The target is an AMP-binding enzyme from Actinomycetes.

Target sequence: MDDRGYLHVVDRIKDVIVTGAENVFSSEVDGVLAAHPAVAGCAVIGLPDGQWGERVHAVVVLAQGAGVTADELRGFCRDRLAGYKVPRTVEFADALPVSAAGKVLKRQLRDERR

Starting binder: HRRRRRRLVRRIRRQVRRAAARRRLRDVRVTSAKPVISDDGDPLVYVTWTGIRIDGSGEPETREVFLRISEEEAPLVEGILPELQ

Computed backbone of the complex, before any changes:
């Protein structure tokens, strides 16, 4: 048995937000938000939270000319997701950091908001 | 390691108890704990546990929770299960 454990046969999982006693896979919430016509891009991340351990936080890039509010986006999510998966906070940004392959760099978003 | 391990045990137990309370499960028993890593390289512990629904048949229900851990805590997950019993 490897005495370090974490480097020996370690399974990979999708990005997960641990909020209270619930697991939220951020990609599920990403997909719901991406379906909103006002959303040009989004990234759902877990941020530290004193009450929940982590909270579900959405960083949203609006489509040009769109005027949706955070509360409208939260309502849209509430209609399509279990309540604990709904972003508790929504932030609007001009752009999302992406890799050369076009994948949103969620670790960078989290690190910038520490 | 001893102080850090004790804190990790307490955190895992707390997470499981909170999950059980939300689901109205009692007689909680942790059945496994293993390290996992997210797509972003963040370490977590993947915990499975059983509980009995307060108003159910008495058959155990299996549930799972994740808990974020530090890179320093990840090696401590190996062999931690007996301390979670």
């Amino acid at each position: 048995m490897d005495d370090r454990g974490y480097l020996h046969v370690v399974d990979r999982i999708k990005d997960v937000i641990v909020t209270g006693a619930e697991n939220v896979f951020s990609s599920e919430v990403d997909g719901v938000l991406a379906a909103h016509p006002a959303v040009a891009g989004c990234a759902v991340i877990g941020l530290p939270d004193g009450q929940w351990g982590e909270r579900v936080h959405a960083v949203v890039v609006l489509a040009q000319g769109a005027g949706v509010t955070a509360d409208e986006l939260r309502g849209f999510c509430r209609d399509r997701l279990a309540g604990y998966k709904v972003p508790r906070t929504v932030e609007f940004a001009d752009a999302l950091p992406v890799s050369a392959a076009g994948k949103v760099l969620k670790r960078q978003l989290r690190d910038e908001r520490r | 390691h001893r102080r850090r391990r004790r804190r990790l045990v307490r955190r895992i137990r707390r997470q499981v108890r909170r999950a059980a309370a939300r689901r109205r499960l009692r007689d909680v028993r942790v059945t496994s704990a293993k390290p996992v890593i997210s797509d972003d390289g963040d370490p977590l512990v993947y915990v499975t546990w059983t509980g009995i629904r307060i108003d159910g048949s008495g058959e155990p229900e299996t549930r799972e929770v994740f808990l974020r851990i530090s890179e320093e805590e990840a090696p401590l997950v190996e062999g931690i299960l007996p301390e979670l019993q």

All structures and outcomes here are computed predictions of the binding interface, not measurements.

## Step 1: Positions 42 and 66

Is the binder predicted to be worse after D42->N and F66->N? Yes, far worse. Originally, binder D42 forms salt bridges with target R107 and R110, while binder F66 rests against target I13, V16, N23 and F25. Asparagine offers neither the charge nor the broad nonpolar surface, and the variant finds no reliable binding position. The starting binder remains the best design so far.

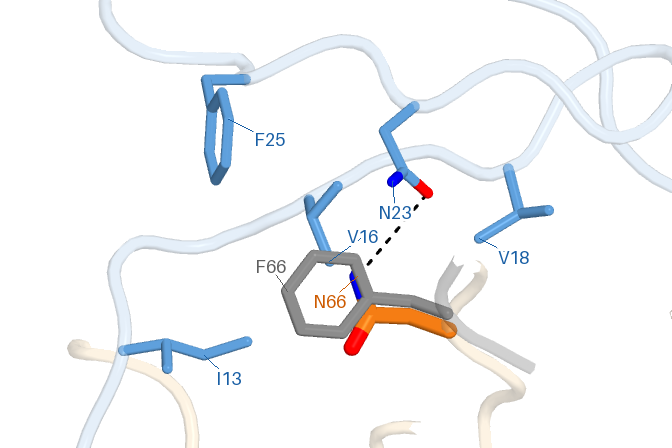
F66->N beside target I13, V16, V18, N23 and F25, with the old side chain gray, the new one orange and target residues blue. Throughout, dashed lines are the polar contacts of just the one model drawn; a bond that most other predictions lack is treated as absent in the text.

## Step 2: Positions 18 and 66

Do R18->I and F66->Q make a better, worse or equivalent binder? A worse one, by prediction. Binder residue 18, in the first helix, trades target G20 for A21. Binder Q66 still touches target V16 and hydrogen-bonds to N23, but lets go of I13 and F25. Poorer coverage of that greasy patch is a likely cost, and the pair is dropped.

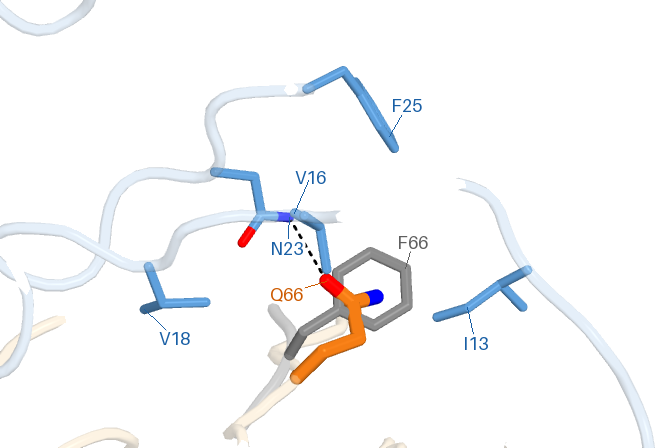
F66->Q near target I13, V16, V18, N23 and F25.

## Step 3: Positions 23 and 71

Can the R23->N, E71->F variant out-bind the best design so far? No, the prediction is a tie, so neither mutation stays. Binder N23 loses the arginine's salt bridge to target E22, and binder F71 only grazes target L7 and R107. That bridge appears dispensable in this combination.

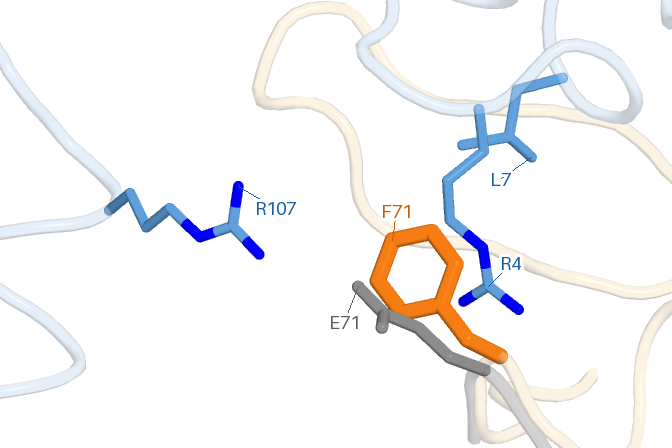
E71->F near target R4, L7 and R107.

## Step 4: Position 44

Does L44->A weaken predicted binding? Yes, and leucine stays. From the binder's second strand, L44 brushes target I13, V16 and V18, while alanine makes no lasting contact. Binder Q15 and R18 also lose hold of target G20. Even lightly touching nonpolar bulk seems to help seat the binder here.

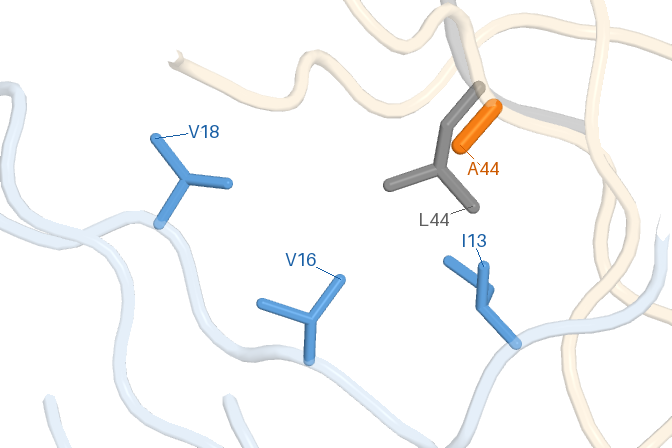
L44->A opposite target I13, V16 and V18.

## Step 5: Position 40

How does D40->A compare: better, worse or equivalent? It is predicted to bind better, and becomes the best design so far. Binder D40, in a loop, forms a salt bridge with target R110 but also sits close to the negative target D15. Alanine only skims these residues. Relief from charge repulsion apparently outweighs the lost bridge.

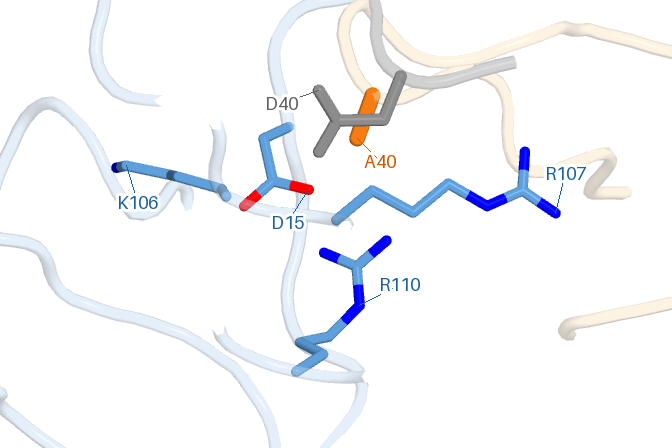
D40->A among target D15, K106, R107 and R110.

## Step 6: Positions 65 and 66

Can V65->I with F66->L beat the best design so far? No, it falls far short in the prediction. Binder V65 had only slight contact with target N23, whereas neighboring F66 covered the patch around target I13 and F25. The variant has no dependable placement and is discarded. Leucine may be a poor substitute for a flat ring, though I65 could share the blame.

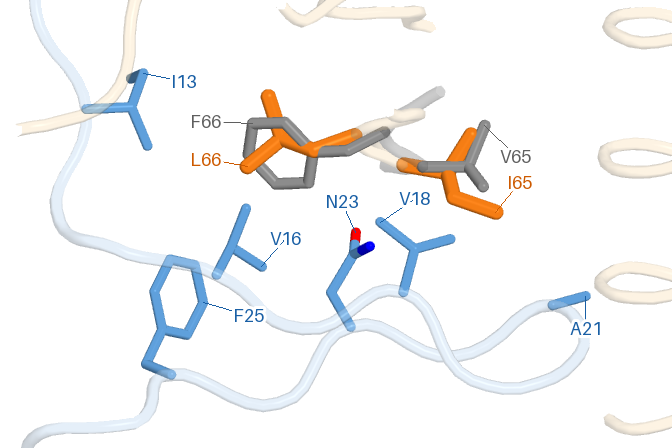
V65->I and F66->L near target I13, V16, V18, A21, N23 and F25.

## Step 7: Positions 18 and 68

Is binding expected to suffer after R18->Q and R68->Q? Yes, severely, so both are left behind. Binder R68, on the third strand, hydrogen-bonds to the backbone of target V16 and forms a salt bridge with target E54. Neutral glutamine keeps only a hydrogen bond to E54, which probably anchors less firmly. Binder residue 18 also slips off target G20.

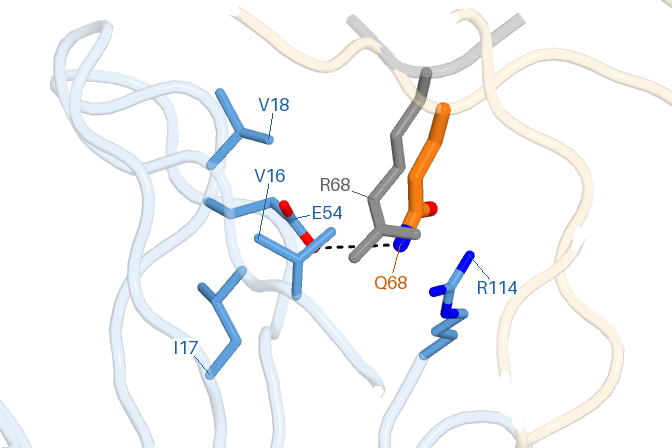
R68->Q near target V16, I17, V18, E54 and R114.

## Step 8: Positions 23 and 64

Where do R23->Q and E64->L leave the binder: ahead, behind or level? Far behind in predicted binding, and neither is kept. Binder Q23 loses target E22, and binder L64 leans on target F25 in place of a backbone hydrogen bond to N23. The whole binder shifts, and its D42 parts from target R107 and R110. That rearrangement may cost more than the new nonpolar contact offers.

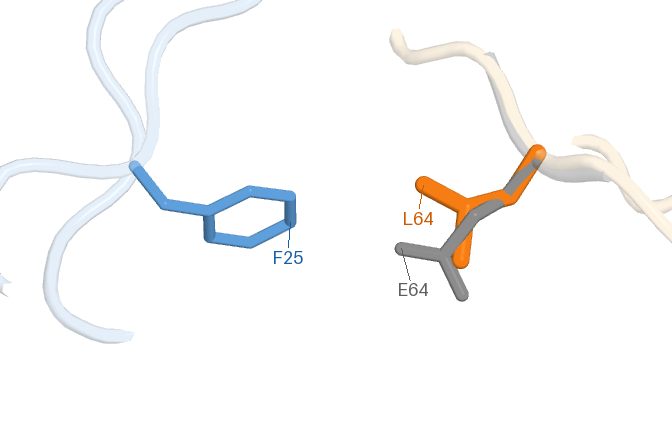
E64->L beside target F25, with the old binder overlaid on the new pose.

## Step 9: Positions 40 and 47

Can the A40->S, V47->I variant bind more tightly than the best design so far? Yes, it is predicted to, and both mutations carry forward. Binder S40 hydrogen-bonds to target D15, as binder S38 and the backbone of binder D39 now do too. Binder residue 47 has no stable target contact either way. A neutral hydroxyl suits an aspartate partner, but this step cannot divide the credit.

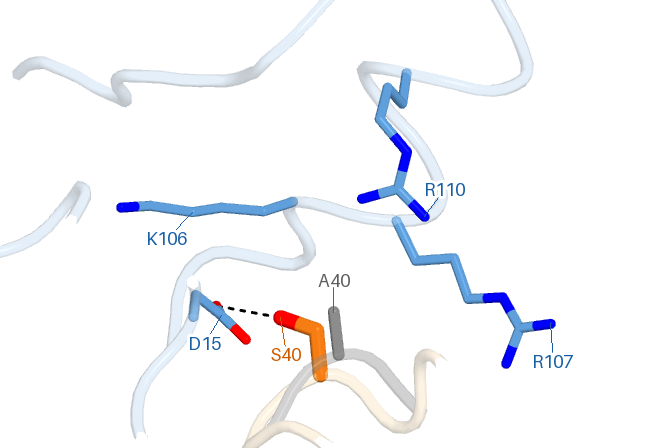
A40->S among target D15, K106, R107 and R110.

## Step 10: Positions 15 and 36

Do Q15->E and V36->L make the modelled binder worse? Yes, much worse, and they are dropped. Binder residue 15 goes from lightly touching target V18 and A21 to A21 alone, while binder L36 meets target D11 and I13 just as valine did. Binder E64 loses its backbone hydrogen bond to target N23. These modest changes don't readily explain so large a decline.

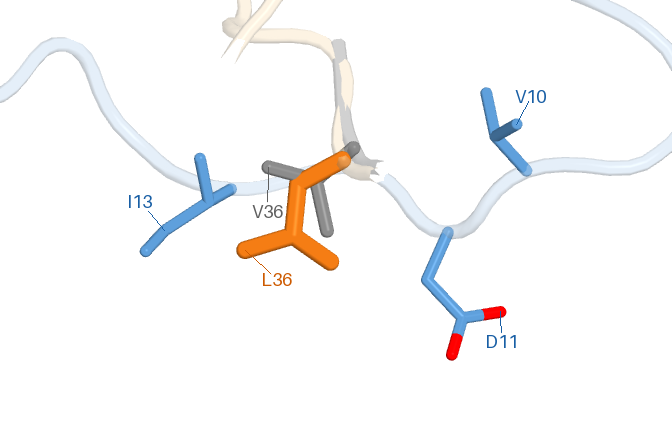
V36->L beside target V10, D11 and I13.

## Step 11: Position 18

Is R18->F a gain, a loss or a draw? A predicted draw, so arginine stays. Binder R18 only skirts target G20, A21, Q51 and W52, while phenylalanine settles against G20 and A21. Closer packing on this target loop seems to add little.

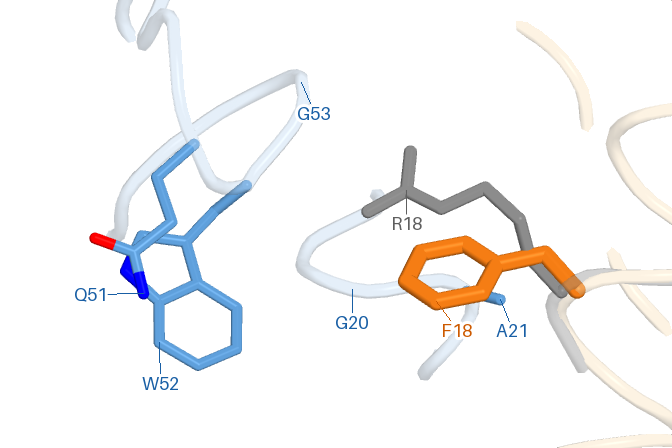
R18->F near target G20, A21, Q51, W52 and G53.

## Step 12: Positions 23 and 40

Can R23->Y with S40->D outdo the best design so far? No, predicted binding is weaker, and the pair is set aside. Binder Y23 reduces the salt bridge with target E22 to a hydrogen bond. Binder D40 regains its bridge to target R110, but again brings negative charge near target D15, whose hydrogen bonds to the binder loop vanish. This fits the repulsion inferred in step 5.

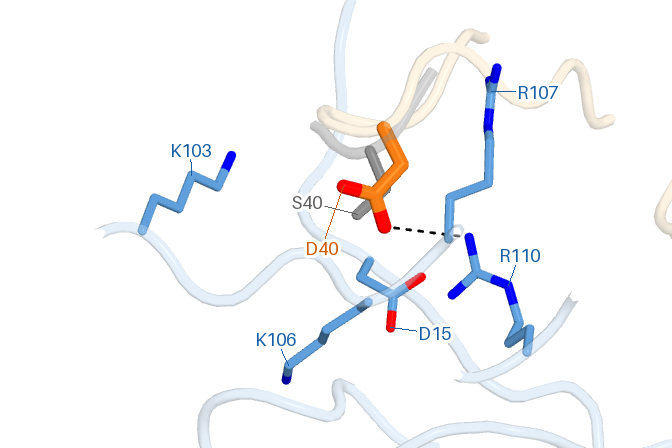
S40->D among target D15, K103, K106, R107 and R110.

## Step 13: Positions 42 and 71

Is the binder expected to be weaker after D42->P and E71->D? Yes, so neither stays. Proline erases binder D42's salt bridges to target R107 and R110, and the shorter binder D71 loses a faint contact with R107. Several hydrogen bonds to target D15 go too. Lost charge pairing and a loop constrained by proline are both plausible causes.

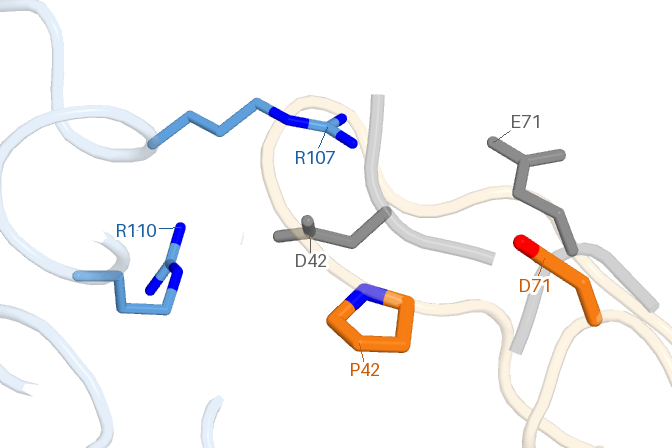
D42->P and E71->D near target R107 and R110.

## Step 14: Position 40

Is the S40->V binder better, worse or equivalent? Equivalent, as computed, and serine stays. Binder V40 rests against target D15, and the loop's hydrogen bonds to that residue disappear, while binder D39 gains contact with target K14. Avoiding negative charge at position 40 thus seems to matter more than hydrogen bonding.

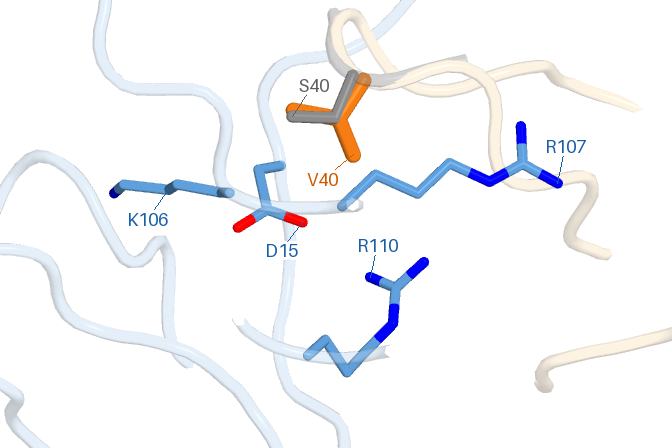
S40->V among target D15, K106, R107 and R110.

## Step 15: Positions 38 and 66

Can the S38->Y, F66->L variant out-bind the best design so far? No, it is predicted to be far weaker and is dropped. Binder S38 had hydrogen-bonded to target D15, and binder F66 had covered the nonpolar patch. The variant cannot be placed with confidence. Tyrosine may crowd the site, but the same result in step 6 casts suspicion on the shared F66->L.

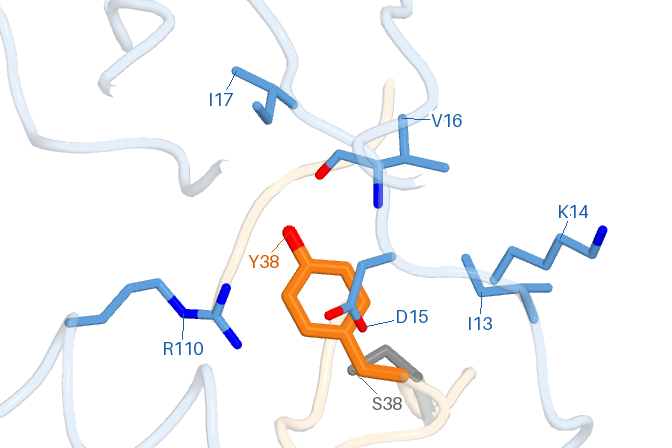
S38->Y near target I13, K14, D15, V16, I17 and R110.

## Step 16: Positions 19 and 68

Does predicted binding decline with A19->I and R68->I? Yes, steeply, and both are discarded. Binder I19 presses closer to target A21, but binder I68 can form neither the salt bridge to target E54 nor the hydrogen bond to target V16's backbone. As in step 7, losing arginine's reach and charge is the likelier cause.

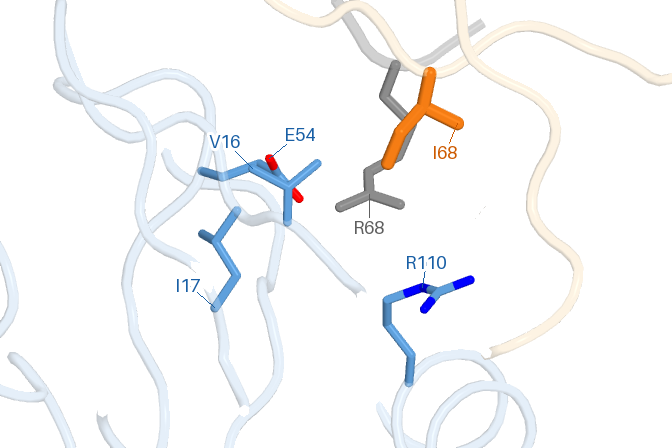
R68->I near target V16, I17, E54 and R110.

## Step 17: Positions 16 and 44

Do V16->A and L44->F give a better, worse or equivalent binder? A better one, by prediction, and both are kept. Binder residue 16 has no persistent target contact before or after. Binder F44 extends leucine's contact with target V16 to include I13, and binder E71 gains a salt bridge to target R107. Fuller nonpolar coverage would fit the alanine result in step 4, although F44 is never tried alone.

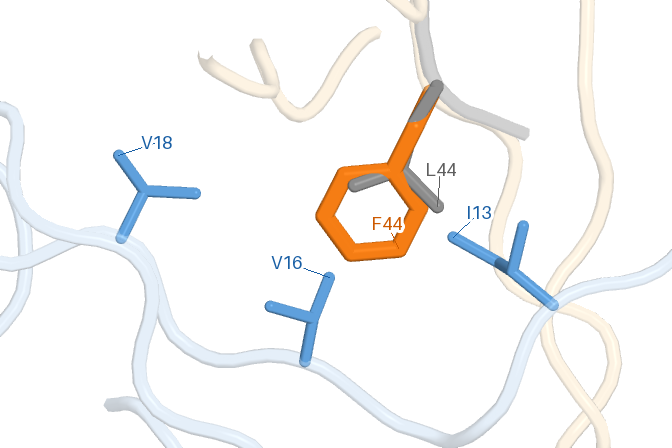
L44->F opposite target I13, V16 and V18.

## What this target wants

The best design overall carries V16->A, D40->S, L44->F and V47->I. It has a confidently modelled interface and is predicted to bind far better than the starting binder.

Final binder: HRRRRRRLVRRIRRQARRAAARRRLRDVRVTSAKPVISDSGDPFVYITWTGIRIDGSGEPETREVFLRISEEEAPLVEGILPELQ

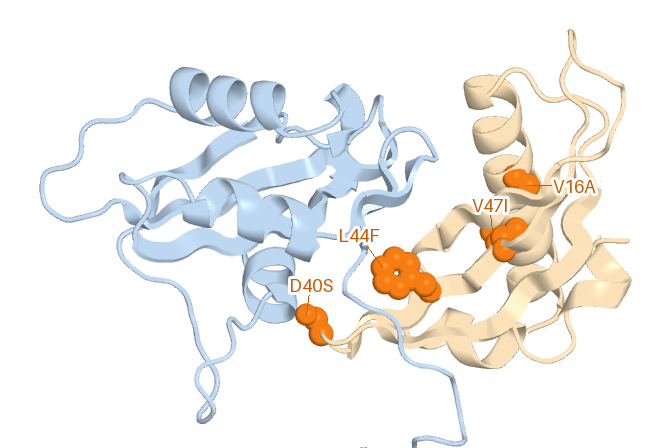
The final complex, with the target pale blue, the binder pale orange and side chains that differ from the start as orange spheres.

The predictions favor large nonpolar side chains over target I13, V16 and F25, supplied here by binder F44 and F66. Alongside them, backbone hydrogen bonds fasten binder I37 and D39 to the target's D11 to I13 stretch.

Around that core, they favor binder R68 facing target E54, binder D42 facing target R107, and a neutral residue such as serine or valine at binder position 40, beside target D15. Binder position 18 accepts either arginine or phenylalanine.

The clearest things to avoid are aspartate at binder position 40 and alanine at 44. Replacing binder F66, R68 or D42 also lowers predicted binding every time, though always in company with another mutation.